# Designing a minibinder for a Curtobacterium DUF6841 protein

The target is a DUF6841 domain-containing protein from Curtobacterium.

Target sequence: MHDISHTTRPTAELTEWFFDDYLPAWTGAALRDDPAFIGAYWASPLWVGDDHGAATLMPDDNAVRQWAAGTFARLRDSGYARTEVLDRRVVAHTTNGGTVEVLWSRVRHDGTEIERLAVHFTVMRTQAGIRAVAIQALGTDASTL

Starting binder: MSEEEREQKIAIIETTKIHIKNLLELYERWKAQGKLTPKNEESFASQFISAIEVLRENLEELQ

The predicted pose of the binder on its target:
């Protein structure tokens, strides 16, 4: 077996974690209204910010779960069906962390757009696994990052 | 304060420093690309202020 410490592909690992694991899990949890999933993907303390209000530090797991629950409720009320990824940029800064930037459209079942966001994730490897530690979501009309 | 409380404040400080750095880089890129609008400039400003306040409070509590 090749020594992983000498051939690591951290950017590929972050990309797979985000797009093959996290994003499908988030979408499924949003449709089921199940914010408890979030502890496998978001850390506490967690910084969150968006266009709707002031940025907020989520100091513990309960605060993180409550924020996810609020987001799910809003999206369900808007008829959320899926997230379409329009653009992405993934950079591993070290073997232990990096940035995932994504431009996505949240759409209804009929394909109309609820919102378009440029989202910046700071992601780190913890003892529990890979977790987001900061999330910034900004509304945009752009078609690229 | 307990050692657990001190450790949490240190974690908050370190995460907030990373957040501010990444937020600055994001802001500068959006500015250079002409993507800033009054709405998202207000959002950036609010996020910077909140992060600075959290940093200040936790640094003072450790002193």
């Amino acid at each position: 077996m090749h020594d992983i410490s000498h051939t690591t592909r951290p950017t590929a690992e972050l990309t797979e974690w985000f797009f093959d694991d996290y994003l499908p899990a988030w979408t499924g949890a949003a449709l089921r209204d199940d914010p408890a999933f979030i502890g496998a993907y978001w850390a506490s303390p967690l910084w969150v910010g968006d266009d709707h209000g002031a940025a907020t530090l989520m100091p513990d797991d309960n605060a993180v779960r409550q924020w996810a629950a609020g987001t799910f409720a809003r999206l369900r009320d808007s008829g959320y069906a899926r997230t379409e990824v329009l653009d992405r940029r993934v950079v591993a800064h070290t073997t232990n962390g990096g940035t995932v930037e994504v431009l996505w459209s949240r759409v209804r079942h009929d394909g109309t757009e609820i919102e378009r966001l440029a989202v910046h994730f700071t992601v780190m490897r913890t003892q529990a696994g890979i977790r987001a530690v900061a999330i910034q979501a900004l509304g945009t009309d752009a078609s690229t990052l | 304060m307990s050692e657990e409380e001190r450790e949490q404040k240190i974690a908050i400080i370190e995460t907030t420093k990373i957040h501010i750095k990444n937020l600055l880089e994001l802001y500068e890129r959006w500015k250079a690309q002409g993507k800033l609008t009054p709405k998202n400039e207000e959002s950036f400003a609010s996020q910077f202020i909140s992060a600075i306040e959290v940093l200040r409070e936790n640094l003072e509590e450790l002193q």

Every structure and binding outcome here is computed, and none comes from measurement.

## Variant 1

How does I18G, in the binder's first helix, compare with the starting design, the initial reference?

Result: It ranks about the same, and the reference stays. Glycine removes a hydrophobic side chain, but neither design is placed reliably on the target, so there are no contacts to interpret.

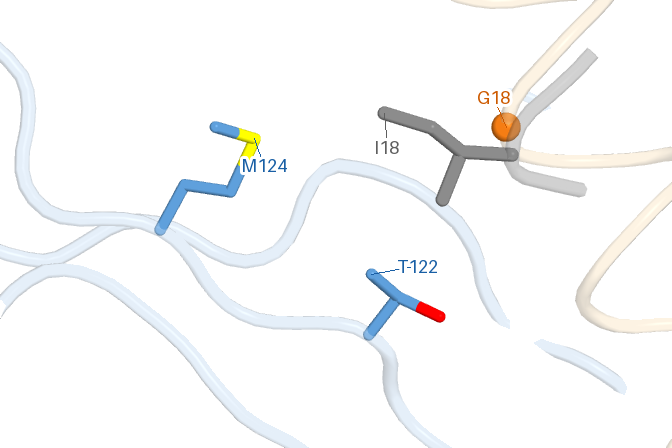
I18G near target Thr122 and Met124, with the old side chain in gray, the new residue in orange and target residues in blue. Here and below, any dashes link polar atoms that lie close in one sampled model; the discussion ignores those that don't recur across predictions.

## Variant 2

What follows from H19T + R29N + Q33L in the first helix, together with K35F in the loop?

Result: The variant ranks worse and is dropped. It loses two positive charges and gains two hydrophobic side chains, but its position on the target remains uncertain, leaving the decline unexplained.

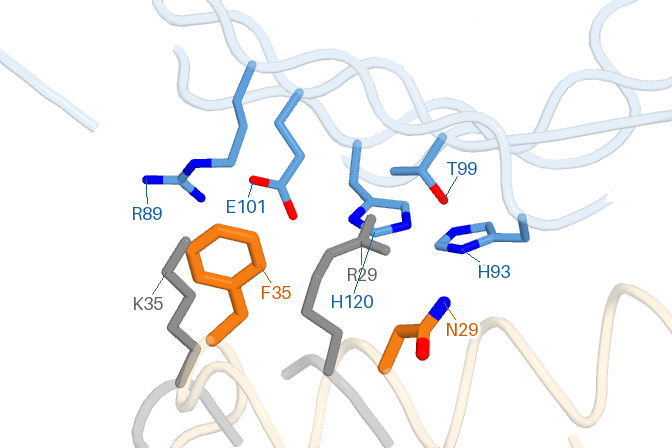
K35F and R29N with target Arg89, His93, Thr99, Glu101 and His120, the old binder superimposed on the new pose.

## Variant 3

How does the binder fare with N22R alone, in the first helix?

Result: Predicted binding is far stronger, and this becomes the reference. The binder now takes a well-defined position, with its Arg22 lying against target strand residues His93 and Thr122. Arginine's length probably lets it reach a surface that asparagine cannot.

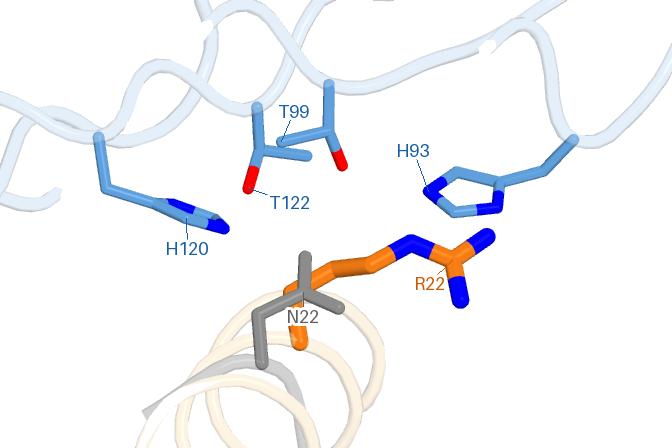
N22R beside target His93, Thr99, His120 and Thr122.

## Variant 4

What does H19D do, one helical turn from binder Arg22?

Result: The calculation strongly disfavors it, so His19 stays. That binder histidine rests on target Trp47 and Ala134; with aspartate, the binder has no reliable placement. A short, charged side chain is probably a poor substitute for a ring on this nonpolar patch.

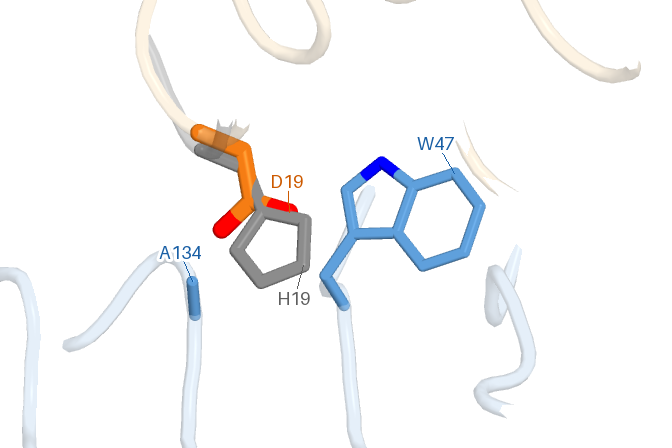
H19D near target Trp47 and Ala134, the variant superimposed on the earlier design's pose.

## Variant 5

Where does T15V + L26F + S43K, spanning both helices, rank?

Result: It ranks higher, and all three changes carry forward. Binder Val15 keeps threonine's contact with target Pro45 and adds Val133, a nonpolar match. Where binder Leu26 met target His120, the broader Phe26 also covers Gln136 and Leu138.

In the second helix, Lys43 replaces a serine that only grazed the target, resting on target Asp51 and hydrogen-bonding to the Gly53 backbone. Binder Trp30 also gains target Thr140, Ala142 and Leu145. Fuller packing may explain the improvement, but no single change can be credited.

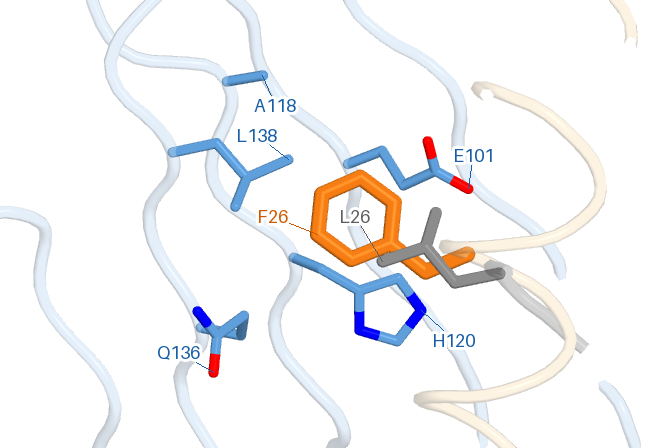
L26F among target Glu101, Ala118, His120, Gln136 and Leu138.

## Variant 6

What is the effect of Q33K, near the end of the first helix?

Result: The ranking is essentially unchanged, and the change is not kept. Binder Gln33 only brushes target Leu145, whereas lysine lies against it and hydrogen-bonds to its backbone. These added contacts bring no evident benefit.

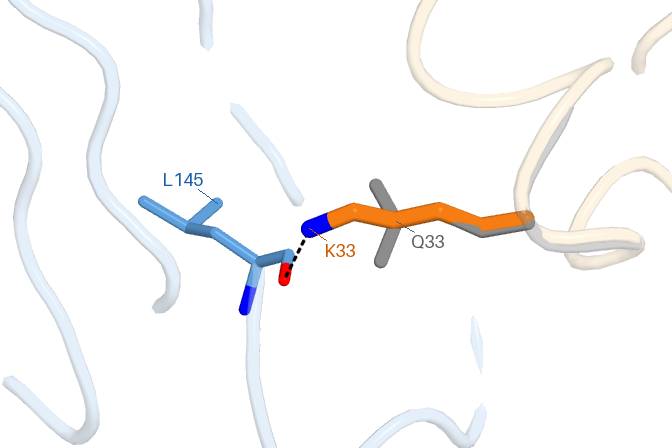
Q33K next to target Leu145.

## Variant 7

How does H19F + Q33K + N40Q + K43S compare with the reference?

Result: It is a better predicted binder and becomes the reference. Binder Phe19 retains histidine's contacts with target Trp47 and Ala134 and adds Ala55, plausibly a better fit to this nonpolar patch. Binder Lys33 meets target Leu145 and bonds to the Thr144 backbone.

In the second helix, Gln40 keeps asparagine's hydrogen bond to the target Gly139 backbone, while its extra length brings a bond to Asp51 and contact with Leu138. The restored binder Ser43 nestles against a target loop, bonding to the backbones of Asp50 and Gly53. Binder Lys35 trades backbone bonds for a salt bridge to target Asp141, and binder Lys39 loses its bridge to target Asp51. The changes' contributions cannot be separated.

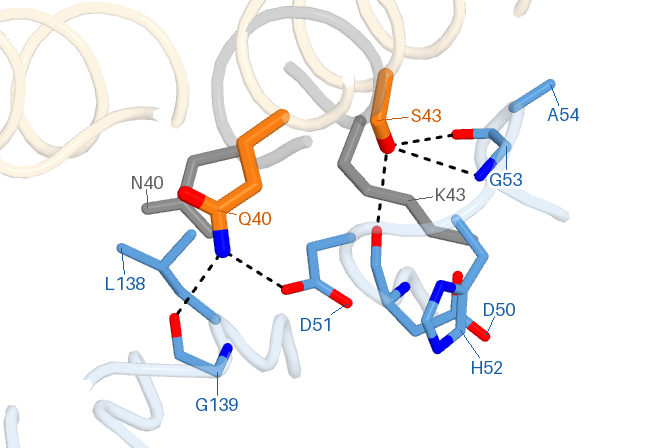
K43S and N40Q with target Asp50 through Ala54, Leu138 and Gly139.

## Variant 8

What happens with F19A in the first helix?

Result: Predicted binding is much weaker, so Phe19 stays. Binder Ala19 still touches target Trp47 but no longer reaches Ala55 or Ala134, and binder Thr16 loses its hydrogen bond and packing with target Trp47. This isolated change suggests that the patch needs bulk as well as nonpolar character.

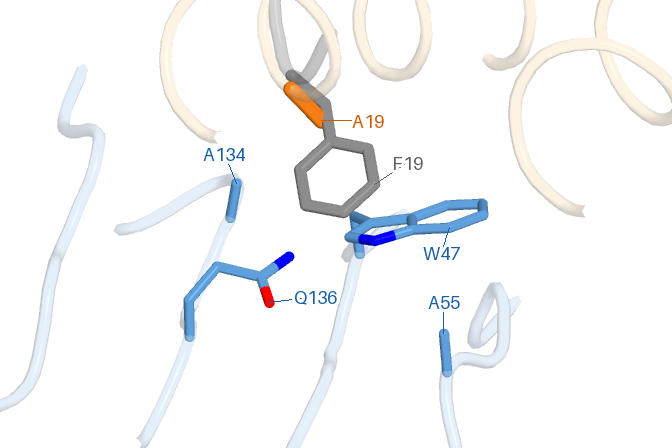
F19A facing target Trp47, Ala55, Ala134 and Gln136.

## Variant 9

How does the calculation treat F19Q + R22K + W30Y, all in the first helix?

Result: The variant ranks far lower and is set aside. Binder Gln19 bonds to target Gln136 but gives up Ala55 and Ala134. Binder Lys22 preserves the charge and the contact with target His120, yet loses Thr122 and the hydrogen bond to His93.

Binder Tyr30 keeps target Ala118 and Leu138, but lacks tryptophan's bond to Glu101 and its reach to Thr140, Ala142 and Leu145. Each replacement covers less of the target, and any could contribute.

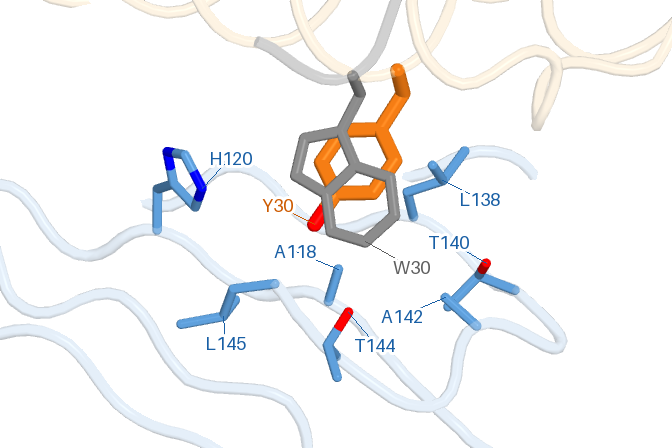
W30Y with target Ala118, His120, Leu138, Thr140, Ala142, Thr144 and Leu145.

## Variant 10

Where does K35R, in the binder's loop, rank?

Result: It is about level with the reference, which keeps Lys35. Both positive side chains form a salt bridge with target Asp141, and arginine's extra contact with target Ala142 makes no apparent difference.

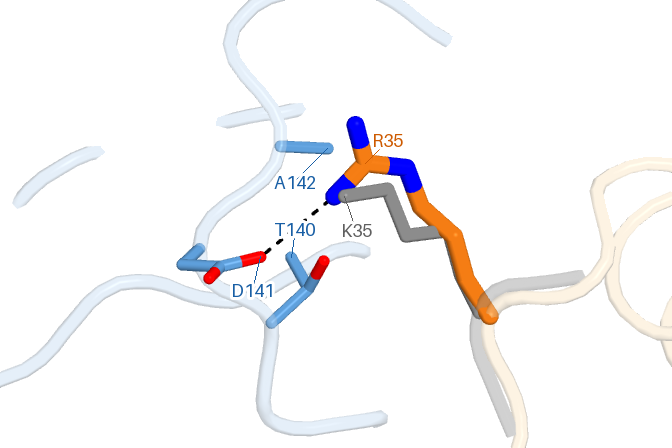
K35R beside target Thr140, Asp141 and Ala142.

## Variant 11

What does I12L + F26D + V54E do to predicted binding?

Result: It is weaker, and the reference stands. Binder Leu12 meets target Pro45 and Leu57 as isoleucine did. Binder Asp26 bonds to target His120, but loses the ring's packing on Ala118, Gln136 and Leu138 and brings a negative charge close to Glu101. In the second helix, Glu54 keeps valine's contact with target Trp47 and adds Leu57. Repulsion and lost packing at position 26 are plausible causes, though not isolated.

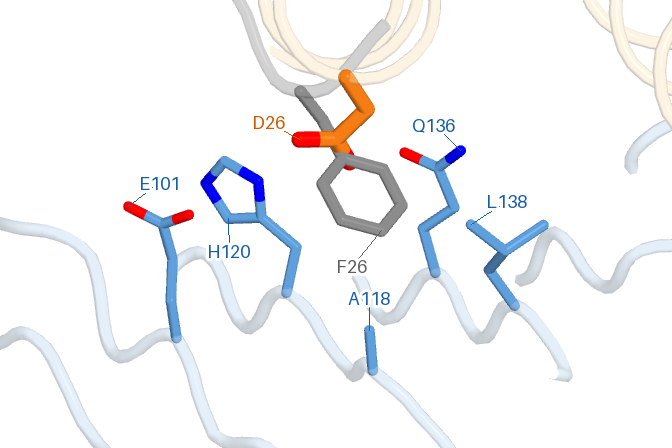
F26D among target Glu101, Ala118, His120, Gln136 and Leu138.

## Variant 12

How does A11M, early in the first helix, fare?

Result: The calculation has no real preference, so Ala11 remains. Either binder residue rests on target Pro45, and the longer methionine finds no additional partner.

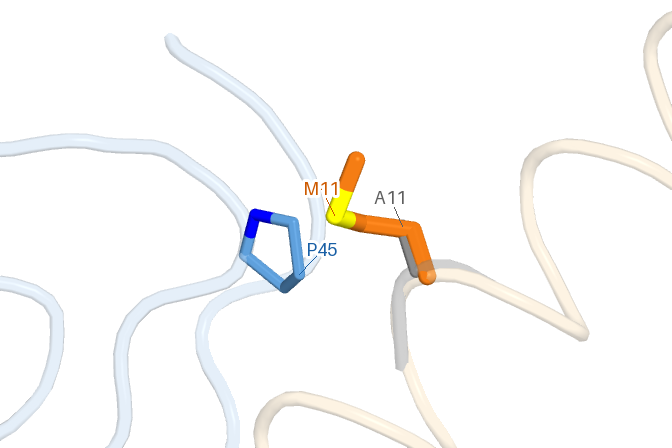
A11M next to target Pro45.

## Variant 13

What comes of F19Y + R22Y + W30N?

Result: This is a much poorer predicted binder and is discarded. Binder Tyr19 keeps phenylalanine's partners. Binder Tyr22 lies on target His93, Thr99 and Thr122, without arginine's hydrogen bond or its contact with His120. The small binder Asn30 retains only target Leu138, and nearby binder Lys33 and Lys35 lose their hydrogen bond and salt bridge, respectively. The contacts point toward positions 22 and 30 without distinguishing them.

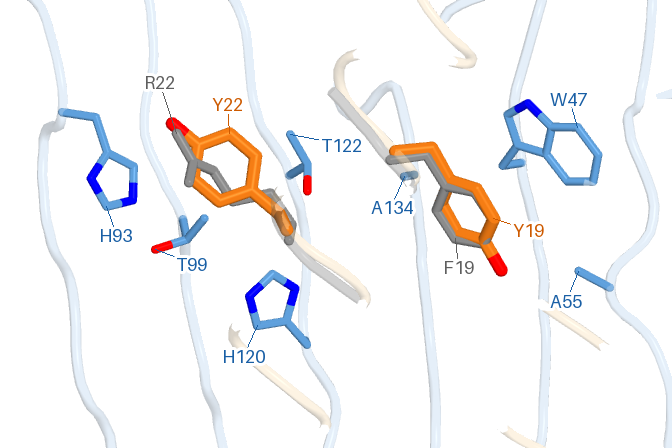
R22Y and F19Y with target Trp47, Ala55, His93, Thr99, His120, Thr122 and Ala134.

## Variant 14

How does Q8A + F19Y + F26L + Q40N rank?

Result: It ranks far worse, and nothing carries forward. Binder Ala8 loses glutamine's bond to the target Pro59 backbone, while binder Tyr19 again preserves the ring contacts. Binder Leu26 reaches only target His120 and Gln136, and binder Asn40 keeps only the bond to target Asp51. Binder Trp30 also loses target Glu101, Ala142 and Leu145, so shortening side chains may loosen their neighbors too.

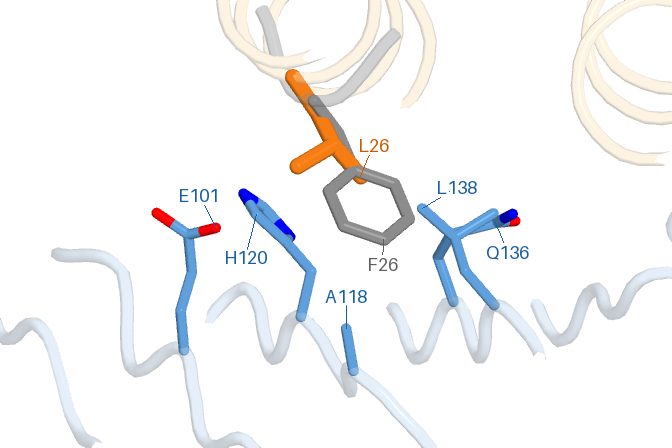
F26L among target Glu101, Ala118, His120, Gln136 and Leu138.

## Variant 15

What is the outcome of V15I + R29E + W30E + Q40W?

Result: The set is heavily disfavored by the calculation and is not adopted. Binder Ile15 keeps target Pro45 and Val133. Binder Arg29, although close to the like-charged target Arg89, forms a salt bridge with target Glu101; glutamate turns that bridge into a likely repulsion.

Binder Glu30 has no steady contact in place of tryptophan's broad footprint. Binder Trp40 touches target Leu138 but lacks glutamine's hydrogen bonds. Charge mismatch and lost contacts probably combine.

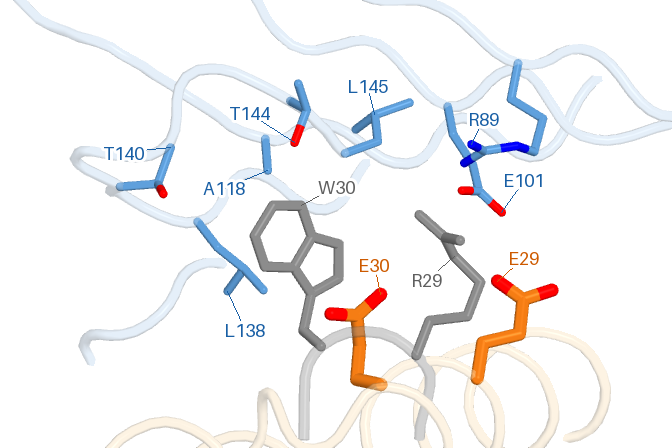
W30E and R29E with target Arg89, Glu101, Ala118, Leu138, Thr140, Thr144 and Leu145.

## Variant 16

How does I12Y + K35T + S50R + V54D compare with the reference?

Result: The reference stays, as the variant ranks much lower. Binder Tyr12 adds target Pro59, but binder Gln8 and Ala11 lose their contacts. Binder Thr35 gives up the bridge to target Asp141. In the second helix, Arg50 merely skims the surface where serine bonded to the target Ala55 backbone, and Asp54 sets a charge against target Trp47. Crowding and charge may both matter, but the cause is unresolved.

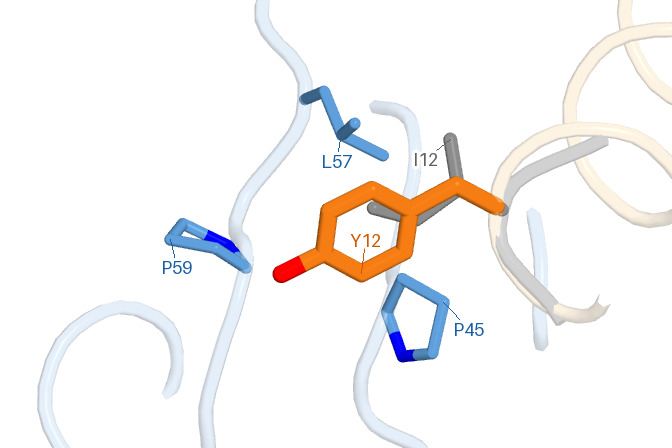
I12Y beside target Pro45, Leu57 and Pro59.

## Variant 17

What follows from R29M + K33N + Q40I + S50T?

Result: Predicted binding is far weaker, and the changes are dropped. Binder Met29 touches target Glu101 without a salt bridge, and binder Asn33 only grazes target Leu145. Binder Ile40 keeps target Leu138 but loses the bonds to Asp51 and Gly139. Binder Thr50 rests on target Trp47 and Ala55 without serine's backbone bond, and binder Arg22 loses its bond to target His93. New contacts elsewhere apparently fail to offset these polar losses.

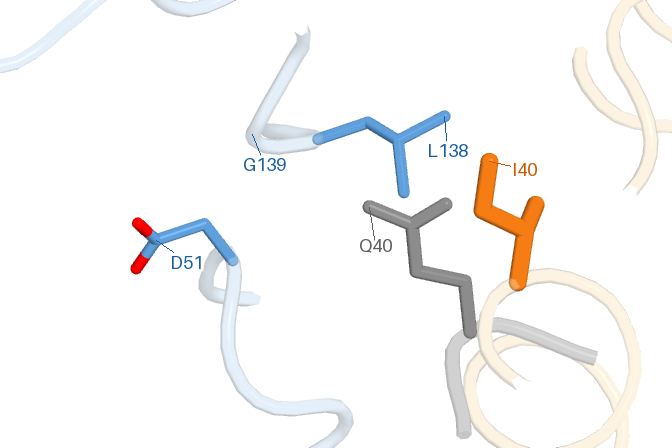
Q40I near target Asp51, Leu138 and Gly139.

## Variant 18

What does K35Q do in the binder's loop?

Result: It ranks about the same, and Lys35 is retained. Glutamine loses the salt bridge to target Asp141 and only brushes Thr140 and Ala142, suggesting that this bridge contributes little.

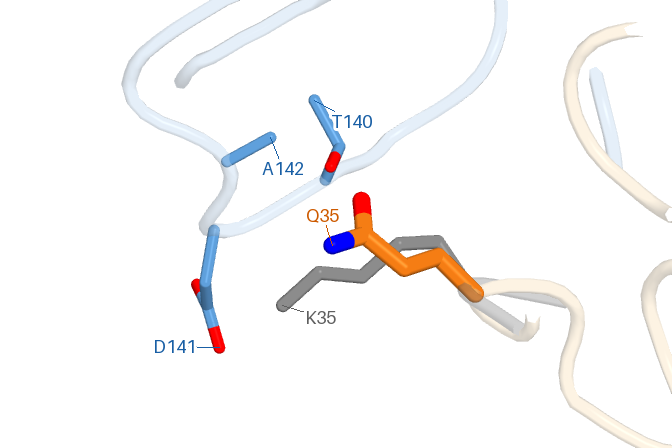
K35Q beside target Thr140, Asp141 and Ala142.

## Variant 19

How does I12V, in the first helix, fare?

Result: Predicted binding is much the same, and the reference is kept. The smaller valine still reaches target Pro45 and Leu57, so isoleucine's extra carbon seems dispensable.

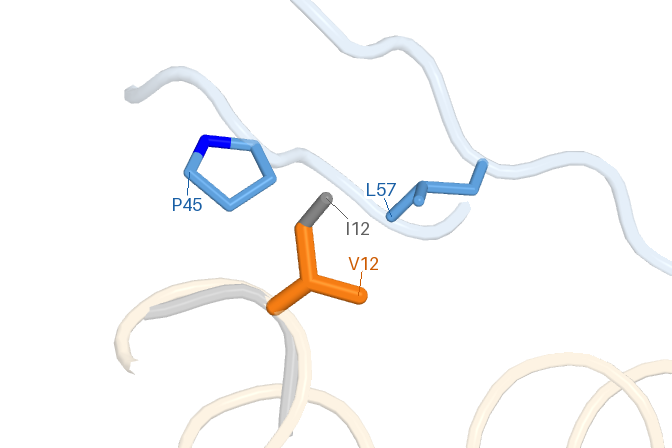
I12V next to target Pro45 and Leu57.

## What this target wants from a binder

The best design overall is variant 7, which ranks far better than the start and has a confidently predicted interface. It carries T15V + H19F + N22R + L26F + Q33K + N40Q.

Final binder: MSEEEREQKIAIIEVTKIFIKRLLEFYERWKAKGKLTPKQEESFASQFISAIEVLRENLEELQ

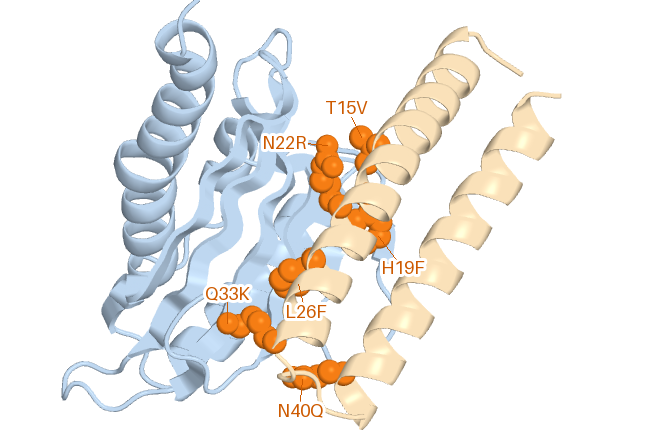
The final complex, with the target in pale blue, the binder in pale orange and side chains that differ from the start as orange spheres.

The predictions favor large side chains along one face of the binder's first helix. Single changes give the clearest support for Arg22, reaching target His93, His120 and Thr122, and for a ring such as Phe19 over target Trp47, Ala55 and Ala134.

Combined changes suggest keeping binder Phe26 and Trp30 as broad aromatic cover around target Ala118 and Leu138, and nonpolar binder Val15 against target Pro45 and Val133. They also favor specific polar partners: binder Arg29 for target Glu101, binder Gln40 for target Asp51 and Gly139, and small binder serines at 43 and 50 for the target backbone.

Binder positions 11, 12 and 35 tolerate the single changes tried. The predictions disfavor alanine or aspartate at binder position 19. Less certainly, they argue against acidic residues at binder positions 26, 29 and 30 near target Glu101, smaller side chains at 26 and 30, and replacing the hydrogen bonds at 40 with hydrophobic bulk.